# Substitutions in a nanobody directed at an Arm DNA-binding domain

## The starting interface

The target is an Arm DNA-binding domain-containing protein from Pseudoalteromonas, and the binder is a 118-residue nanobody.

Target sequence: MASIKVKLTESILKNIPLEITKINDTEISGFYLNVGKPNKEGKRSQVYYLYYRLGGRGSRERRLALGSSSVITVSEARQLAKQYIGDVSRGIDVFYKRKKLR

Starting nanobody: EVQLQASGGGLVQPGGSLRLSCAASGIDIIFYDMSWYRQAPGKQREVVATIRTDGSTNYQDSVEGRFTISRDMAKNTVYLQMNSLKPEDTAVYFCNAELGSDPRVQYWGQGTQVTVSS

Folding the sequences together gives this model.
């Protein structure tokens, strides 16, 4: 199973090779699409994530689900990623902040 | 079926230019590292230029500054612009598509002859 680095766009979502399970965005570090294994009908889940570290060395790693490609657009997911990266740079643990908004 | 159709070769004088094209079908080149290789008679095939999925490029030392690899996503085509051609550039040129970080998934084009006559 493979990962690649390319700018995430709506057009690439339709024809992702079976061997690719992760597409890392070239514009935002840590922003990626996770692509699931095909079900019996050949459909694959596509979920946007933001990977980040909170703090310095020995920091905690987070993989924050931003939403499914069936629900939000690449543009919306990228905007969320930018917002959360801003919060992380100010020392806010976005993981806990998002739980409070439920 | 995946096909890589290379074209644009020919006979050219030293110092001349050629532009090679590699039109892909059956794959979307945005997902592949695309390379040009060449093979001179009696020599092994060697990589000349690569453009990766992120747009970064790499060149063999002997062609850097003279050759430029590029791609046009709308045409699903990779190009090799060859300037300041030398007799030692004479070879059959092949395009190659390699899927991301998995080199076991590769496709090869037929090739196009480039001849630089002295």
């Amino acid at each position: 199973m493979a990962s690649i680095k390319v700018k995430l766009t709506e057009s690439i979502l339709k024809n992702i090779p079976l061997e690719i399970t992760k597409i890392n965005d070239t514009e935002i570090s840590g922003f990626y699409l996770n692509v699931g294994k095909p079900n019996k009908e050949g459909k694959r889940s596509q979920v946007y994530y933001l990977y980040y570290r909170l703090g310095g060395r020995g920091s905690r790693e987070r993989r924050l689900a931003l939403g499914s490609s069936s629900v939000i657009t690449v543009s919306e997911a990228r905007q969320l990623a930018k917002q959360y990266i801003g919060d992380v740079s100010r020392g806010i643990d976005v993981f806990y902040k998002r739980k409070k908004l439920r | 079926e995946v096909q890589l159709q290379a074209s644009g070769g020919g006979l050219v004088q030293p110092g001349g230019s050629l532009r090679l094209s590699c039109a892909a079908s059956g794959i979307d080149i945005i997902f592949y590292d695309m390379s040009w290789y060449r093979q001179a008679p009696g020599k092994q095939r060697e990589v000349v230029a690569t453009i990766r999925t992120d747009g970064s490029t790499n060149y063999q030392d002997s062609v850097e500054g003279r050759f430029t690899i590029s791609r046009d996503m709308a045409k699903n085509t990779v190009y090799l612009q060859m300037n300041s051609l030398k007799p030692e550039d004479t070879a059959v040129y092949f395009c190659n598509a390699e899927l991301g970080s998995d080199p076991r998934v590769q496709y090869w084009g037929q090739g196009t002859q480039v001849t630089v006559s002295s």

In the starting design, all three binding loops (CDRs) meet the target's N-terminal region. In CDR1, Ile30 rests on the target's Val6 and Ile12, while Phe31 lies against its Ile4, Ile12, Asn15, Ile16, Pro17 and Ile20, a largely nonpolar patch. In CDR2, Thr53 and Asp54 hydrogen-bond to the backbone of target Lys5, which lies in a strand. In CDR3, Leu99 covers the target loop bearing Pro17, Glu19 and Ile20, and Val105 also meets Glu19.

Nanobody numbering is sequential, not an antibody scheme. All structures and effects on binding are computed from a model's assessment of the interface, not measured.

## The nonpolar patch and its borders

In round 1, adding phenylalanine 31 to threonine and serine 101 to leucine should make binding much weaker. The variant cannot be placed reliably on the target. Threonine is probably too small and polar to replace the ring on the nonpolar patch, although CDR3 position 101, which only grazed target Ser3, may contribute. Neither substitution is kept.

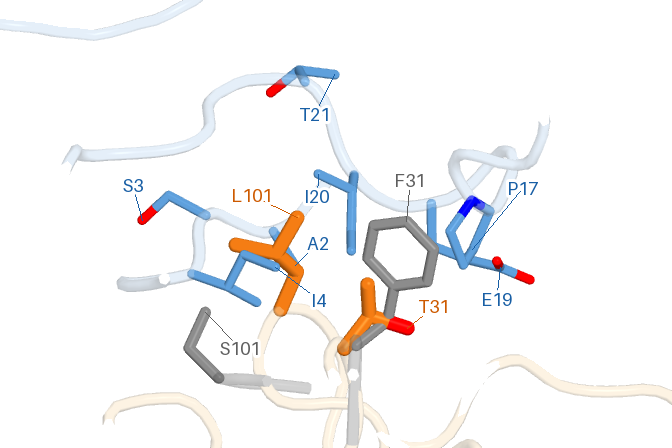
Phenylalanine 31 to threonine and serine 101 to leucine, overlaid on the earlier pose near target Ser3, Ile4, Pro17 and Ile20, with old side chains gray, new ones orange and target residues blue. Each close-up shows one of several predicted models, with close polar atoms joined by dashes; a bond that most other predictions lack is treated as absent in the text.

Round 2 tries threonine 57 to isoleucine and leucine 99 to isoleucine; predicted binding rises. Position 57, in CDR2, has no lasting contact before or after. Ile99 keeps the target's Pro17 and Ile20 but leaves Glu19, so its branched side chain may suit the nonpolar part of that loop. The individual contributions are not separated here, and both substitutions enter the best design so far.

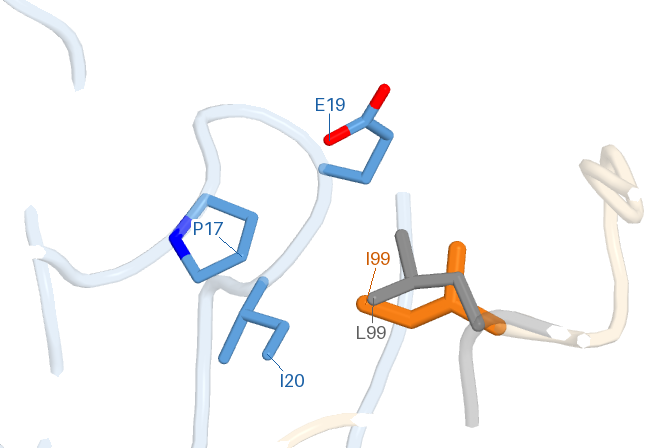
Leucine 99 to isoleucine, with target Pro17, Glu19 and Ile20.

In round 3, tyrosine 32 to arginine with threonine 53 to tryptophan likely makes a far looser binder than the best design so far. No dependable pose emerges. Tyr32, in CDR1, had brushed target Pro17, a poor partner for a charge, and tryptophan lacks the hydroxyl that presumably bonds to the target's Lys5 backbone. Either could be responsible, and both are dropped.

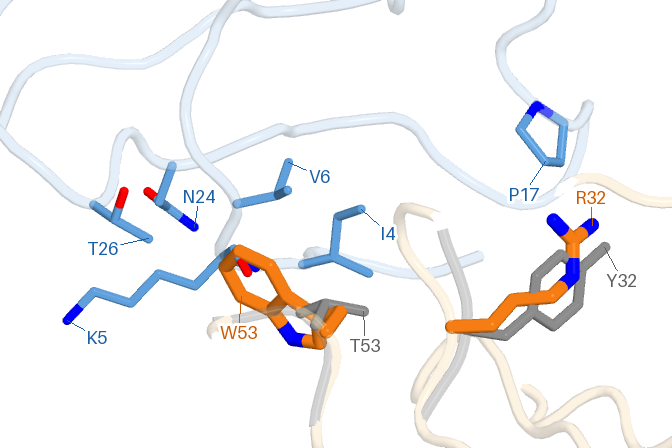
Tyrosine 32 to arginine and threonine 53 to tryptophan, overlaid on the earlier pose near target Lys5, Val6 and Pro17.

## CDR3 and the target's N-terminus

Carrying aspartate 102 to phenylalanine in round 4, the nanobody is expected to attach more firmly. Asp102 only skimmed target Met1, whereas Phe102 forms a main-chain hydrogen bond with it. Because this bond does not involve the ring, the gain may come from how the loop sits. Phe102 is carried forward.

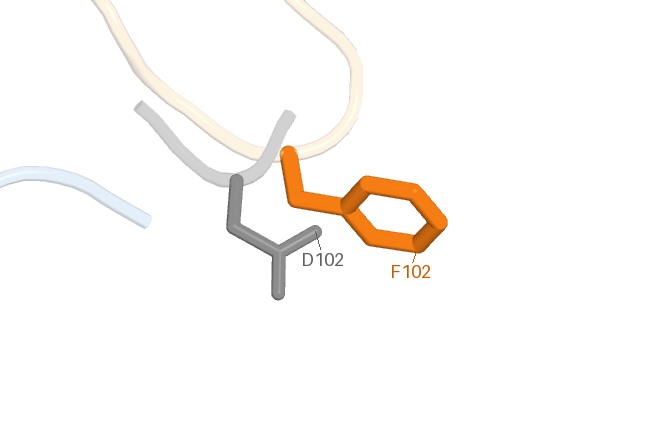
Aspartate 102 to phenylalanine, with no target residue close enough to draw.

In round 5, introducing phenylalanine 102 to asparagine should weaken binding. The bond to target Met1 disappears and Asn102 finds no stable replacement, which plausibly accounts for the decline. Phe102 stays.

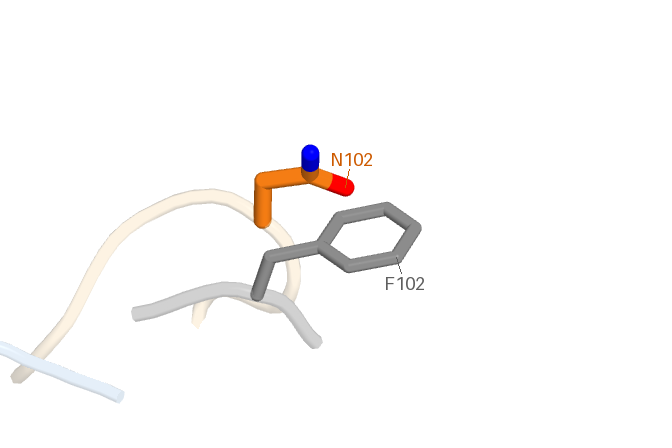
Phenylalanine 102 to asparagine, with no target residue in drawing range.

Round 6 tests glycine 100 to alanine together with phenylalanine 102 to asparagine; modelled binding increases. Ala100 lightly touches target Ala2, where glycine had no consistent contact, and Asn102 only grazes Met1. Since asparagine alone was unfavorable, the gain points to alanine. Such light contact explains little, but replacing glycine may stiffen CDR3 in a useful shape. The pair becomes part of the best design so far.

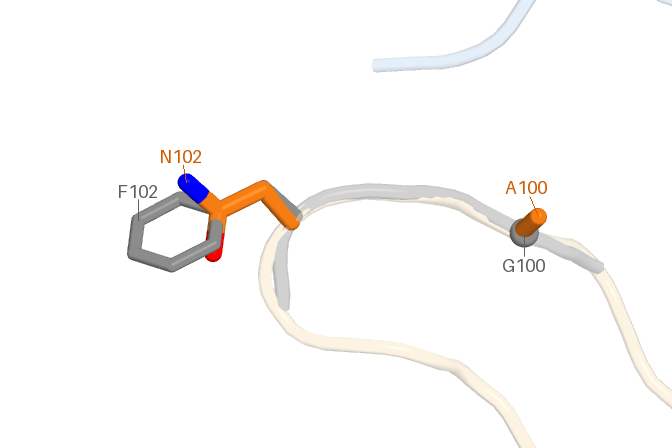
Glycine 100 to alanine and phenylalanine 102 to asparagine, with no target residue near enough to show.

## CDR1, CDR2 and the target's first strand

In round 7, arginine 52 to lysine likely leaves the nanobody neither tighter nor looser. This CDR2 position has no persistent target contact with either side chain, and the positive charge is preserved. Arg52 is retained.

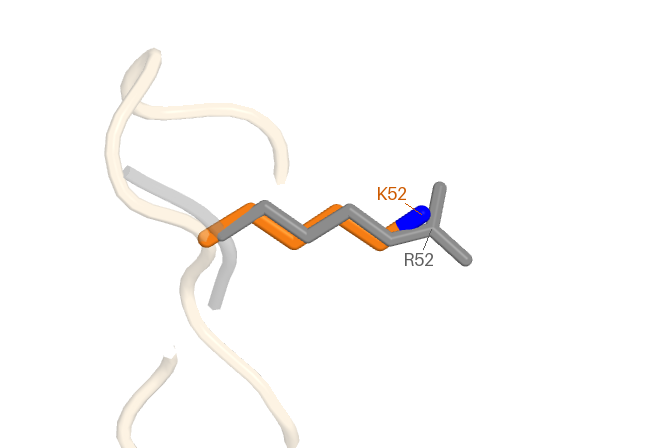
Arginine 52 to lysine, with no target residue close enough to draw.

With isoleucine 30 to threonine and isoleucine 99 to histidine in round 8, the nanobody is predicted to attach far less firmly. Its position on the target becomes uncertain. Both substitutions put polar groups against nonpolar target surface, Val6 and Ile12 for position 30 and Pro17 and Ile20 for position 99. Their effects cannot be told apart, and both isoleucines stay.

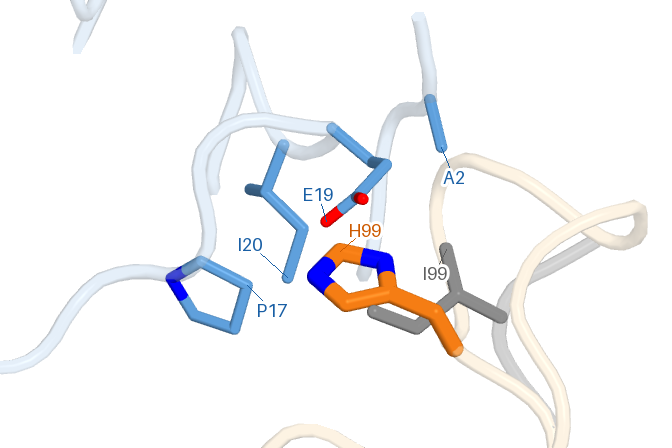
Isoleucine 99 to histidine, with target Ala2, Pro17, Glu19 and Ile20.

In round 9, adding isoleucine 30 to phenylalanine should make binding much weaker. Phe30 meets the same target residues, Val6 and Ile12, so the contacts do not explain the loss. A flat, bulky ring may fit there less well than a compact branched chain. Ile30 remains.

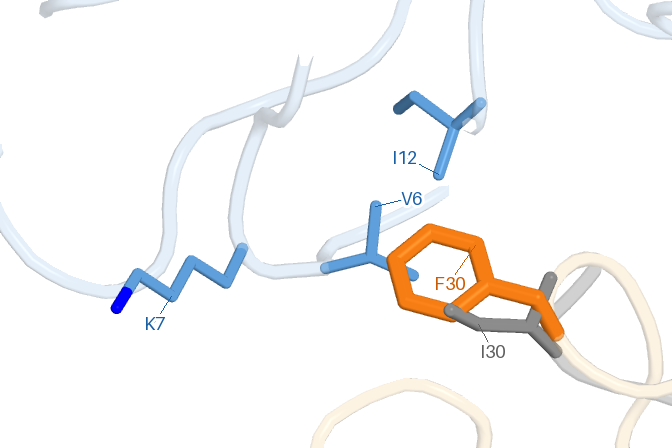
Isoleucine 30 to phenylalanine, with target Val6, Lys7 and Ile12.

Round 10 tries threonine 53 to tryptophan and valine 105 to tyrosine; computed binding drops sharply. The model settles on no trustworthy arrangement. Large rings replace small side chains beside the target's Lys5 and Glu19, and either may crowd the interface. Trp53 recurs from round 3, which makes it a suspect without isolating it. The pair is discarded.

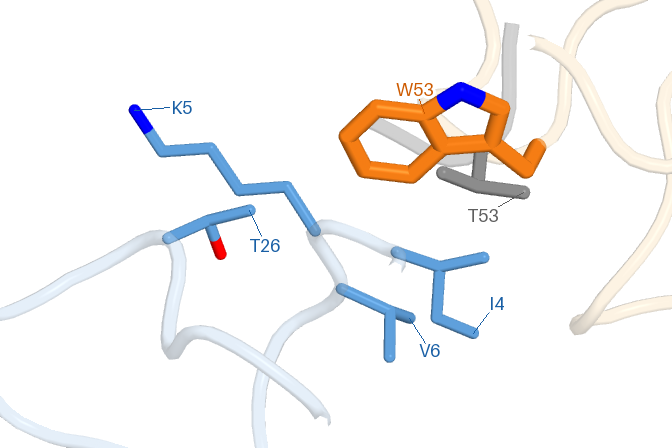
Threonine 53 to tryptophan, with target Ile4, Lys5, Val6 and Thr26.

In round 11, phenylalanine 31 to tryptophan with aspartate 54 to arginine likely yields a much looser binder. The complex has no well-defined pose. Tryptophan may be too large for the space among target Ile12, Ile16, Pro17 and Ile20, while arginine puts a positive charge where aspartate lay against target Lys5. Neither is adopted.

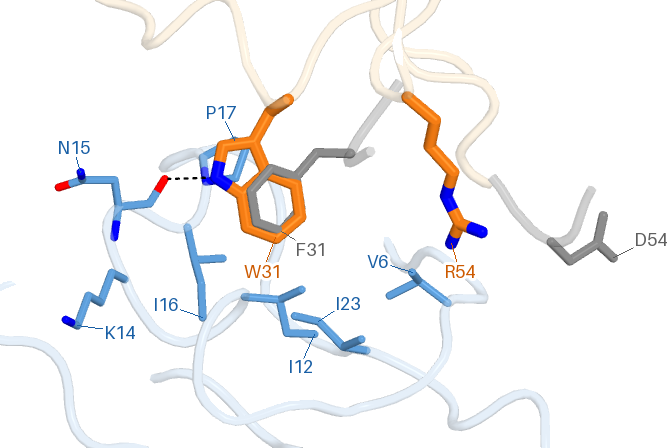
Phenylalanine 31 to tryptophan and aspartate 54 to arginine, with target Val6, Ile12, Ile16 and Pro17 among the residues shown.

## CDR3 between Met1 and Ile20 of the target

Carrying serine 101 to tyrosine in round 12, the nanobody is expected to attach less firmly. Ser101 by now sits against target Met1, whereas the tyrosine lies on Ala2 instead. The larger side chain may unsettle the fit at the target's N-terminus, and serine is kept.

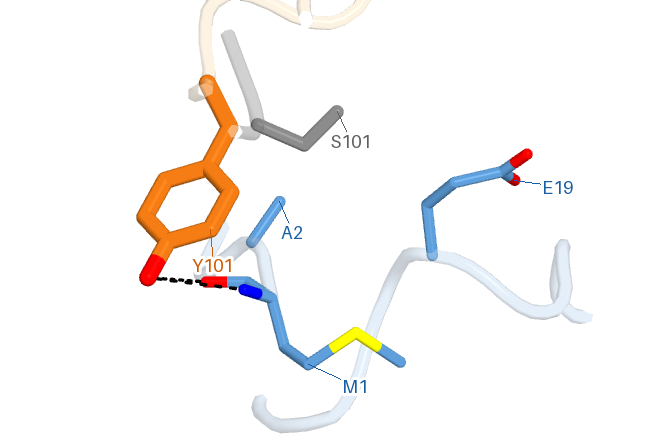
Serine 101 to tyrosine, with target Met1, Ala2 and Glu19.

In round 13, reverting isoleucine 99 to leucine should greatly weaken binding. Leucine keeps target Ile20 but trades Pro17 for Glu19. The nanobody's Tyr32 also loses its packing on Pro17, and Val105 loses Glu19. The two isomers differ in where they branch, so shape appears to matter beyond hydrophobicity. This supports a role for Ile99 in the round 2 gain, and it stays.

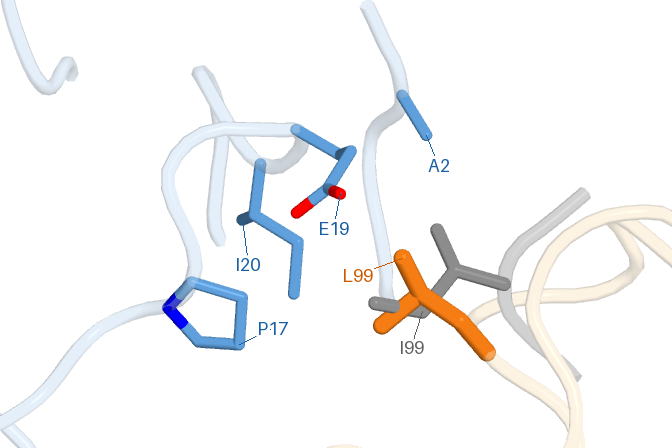
Isoleucine 99 to leucine, with target Ala2, Pro17, Glu19 and Ile20.

## Backbone bonds and the neighboring nonpolar surface

Round 14 tests aspartate 54 to proline and alanine 100 to leucine; predicted binding falls steeply. Proline, which has no backbone NH and restricts the chain, loses the main-chain bond to target Lys5. Thr53 loses its own bond to Lys5 and leans on Val6 instead. Leu100 only skims target Ala2, Ser3 and Ile20. The broken bonds are a plausible cause, though leucine may share the blame, and both substitutions are set aside.

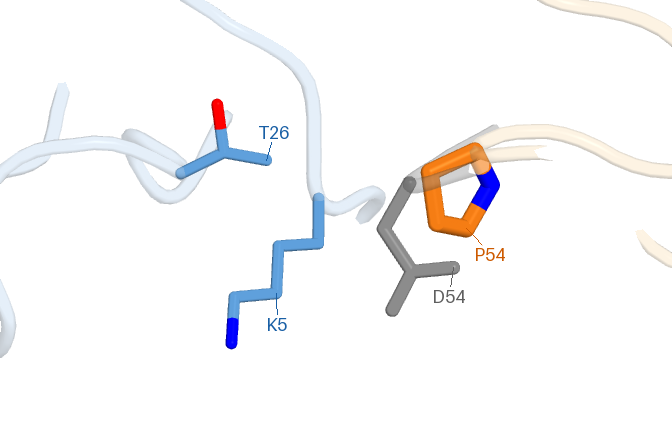
Aspartate 54 to proline, with target Lys5 and Thr26.

In round 15, isoleucine 30 to leucine with threonine 53 to lysine likely makes the binder far looser. No convincing placement is found. Leucine alters the shape presented to target Val6 and Ile12, and lysine replaces a short hydrogen-bonding side chain with a long, positive one beside target Lys5. Either could matter, and neither is retained.

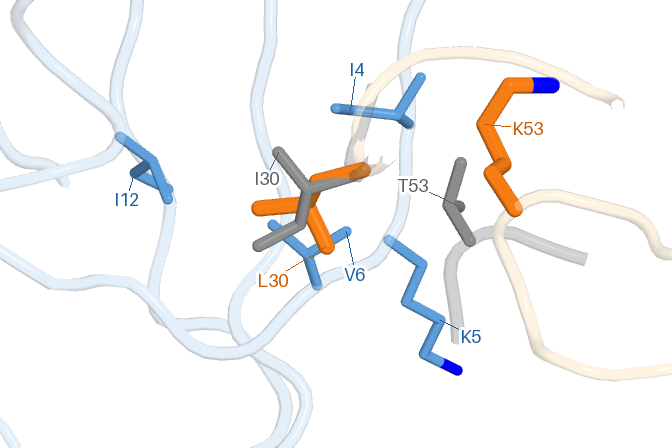
Isoleucine 30 to leucine and threonine 53 to lysine, with target Ile4, Lys5, Val6 and Ile12.

With phenylalanine 31 to valine in round 16, the nanobody is predicted to attach much less firmly. Valine reaches target Ile4 and Pro17 but gives up Ile12, Ile16 and Ile20. A small nonpolar side chain apparently cannot span the patch, so Phe31 stays.

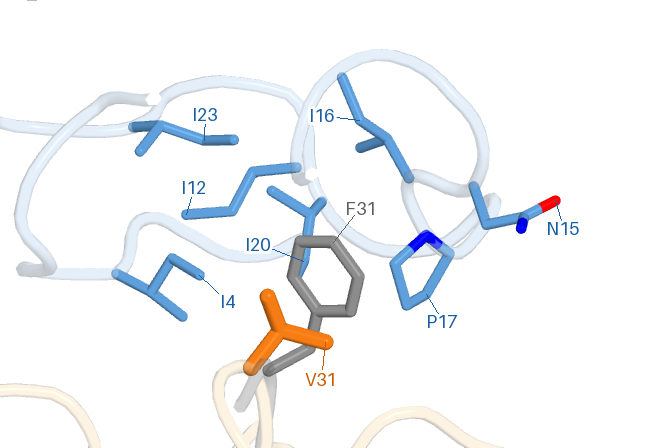
Phenylalanine 31 to valine, with target Ile4, Ile12, Ile16, Pro17 and Ile20 among the residues shown.

In round 17, adding tyrosine 32 to methionine and isoleucine 99 to lysine should make binding far weaker. Lys99 forms a salt bridge with target Glu19, and Ser101 gains a hydrogen bond to Glu19 and contact with Ile20. However, position 99 leaves Pro17 and Ile20, Met32 leaves Pro17, Phe31 loses Ile12 and Val105 loses Glu19. The new polar interactions seem not to repay the lost packing, and the pair is dropped.

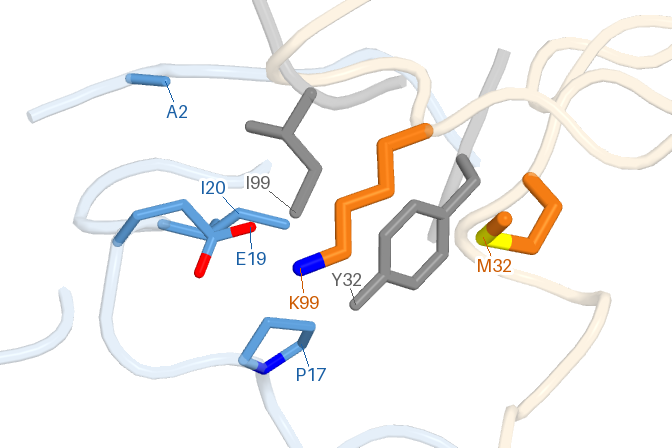
Tyrosine 32 to methionine and isoleucine 99 to lysine, with target Pro17, Glu19 and Ile20.

## Contacts from Met1 to Lys5 of the target

Round 18 tries asparagine 102 to serine; modelled binding holds about steady. Both polar side chains make only glancing contact with target Met1, consistent with a peripheral position. Asn102 is kept.

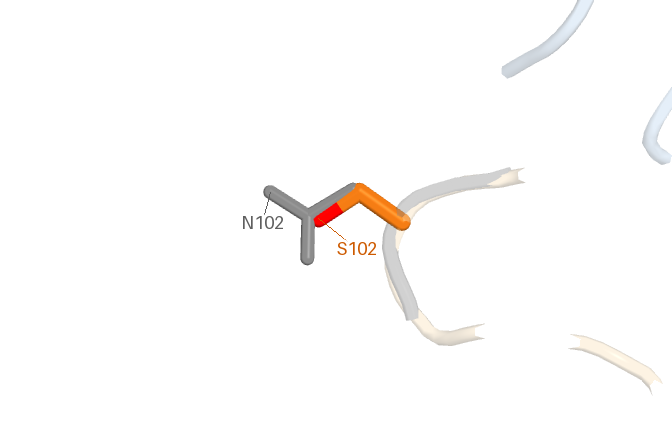
Asparagine 102 to serine, with no target residue in drawing range.

In round 19, threonine 53 to isoleucine with serine 101 to glycine likely produces a much looser binder. The variant's pose is unreliable. Isoleucine branches like threonine but has no hydroxyl to offer the target's Lys5 backbone. Glycine removes the side chain next to target Met1 and may loosen CDR3. The causes are not separable, and neither substitution is kept.

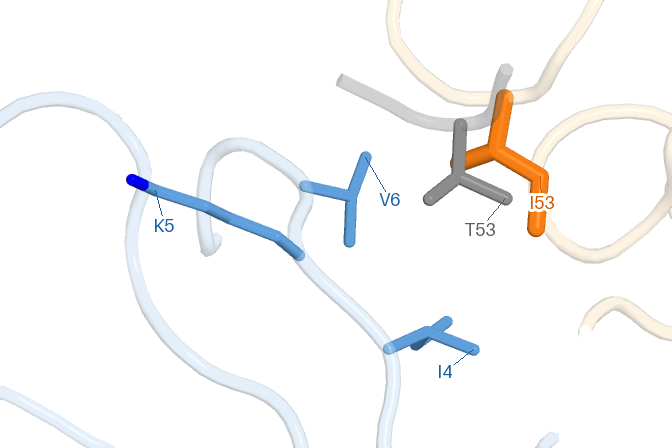
Threonine 53 to isoleucine, with target Ile4, Lys5 and Val6.

## The resulting interface

The best design overall is that of round 6. It differs from the start by threonine 57 to isoleucine, leucine 99 to isoleucine, glycine 100 to alanine and aspartate 102 to asparagine. It is predicted to bind far better than the starting design, with a confidently modelled interface.

Final nanobody: EVQLQASGGGLVQPGGSLRLSCAASGIDIIFYDMSWYRQAPGKQREVVATIRTDGSINYQDSVEGRFTISRDMAKNTVYLQMNSLKPEDTAVYFCNAEIASNPRVQYWGQGTQVTVSS

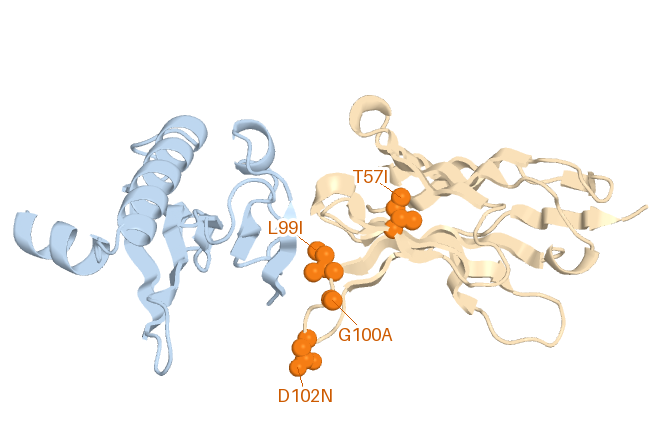
The final complex, with the target pale blue, the nanobody pale orange and side chains that differ from the start as orange spheres.

The predictions favor a binder that matches the shape of the target's nonpolar surface. Isoleucine suits position 30 against target Val6 and Ile12, phenylalanine suits position 31 across Ile12, Ile16, Pro17 and Ile20, and isoleucine suits position 99 on Pro17 and Ile20. They also favor keeping the binder's Thr53 and Asp54 bonded to the target's Lys5 backbone, Tyr32 on Pro17 and Val105 on Glu19, although none of these was changed alone. Near the target's N-terminus, alanine is preferred at binder position 100 and serine at 101, while 102 accepts asparagine or serine once Ala100 is present.

The predictions argue against a ring at binder position 30 or 101, a small side chain at 31 and even leucine at 99. They also discourage disrupting the backbone bonds to target Lys5, or giving up nonpolar packing for a salt bridge to Glu19.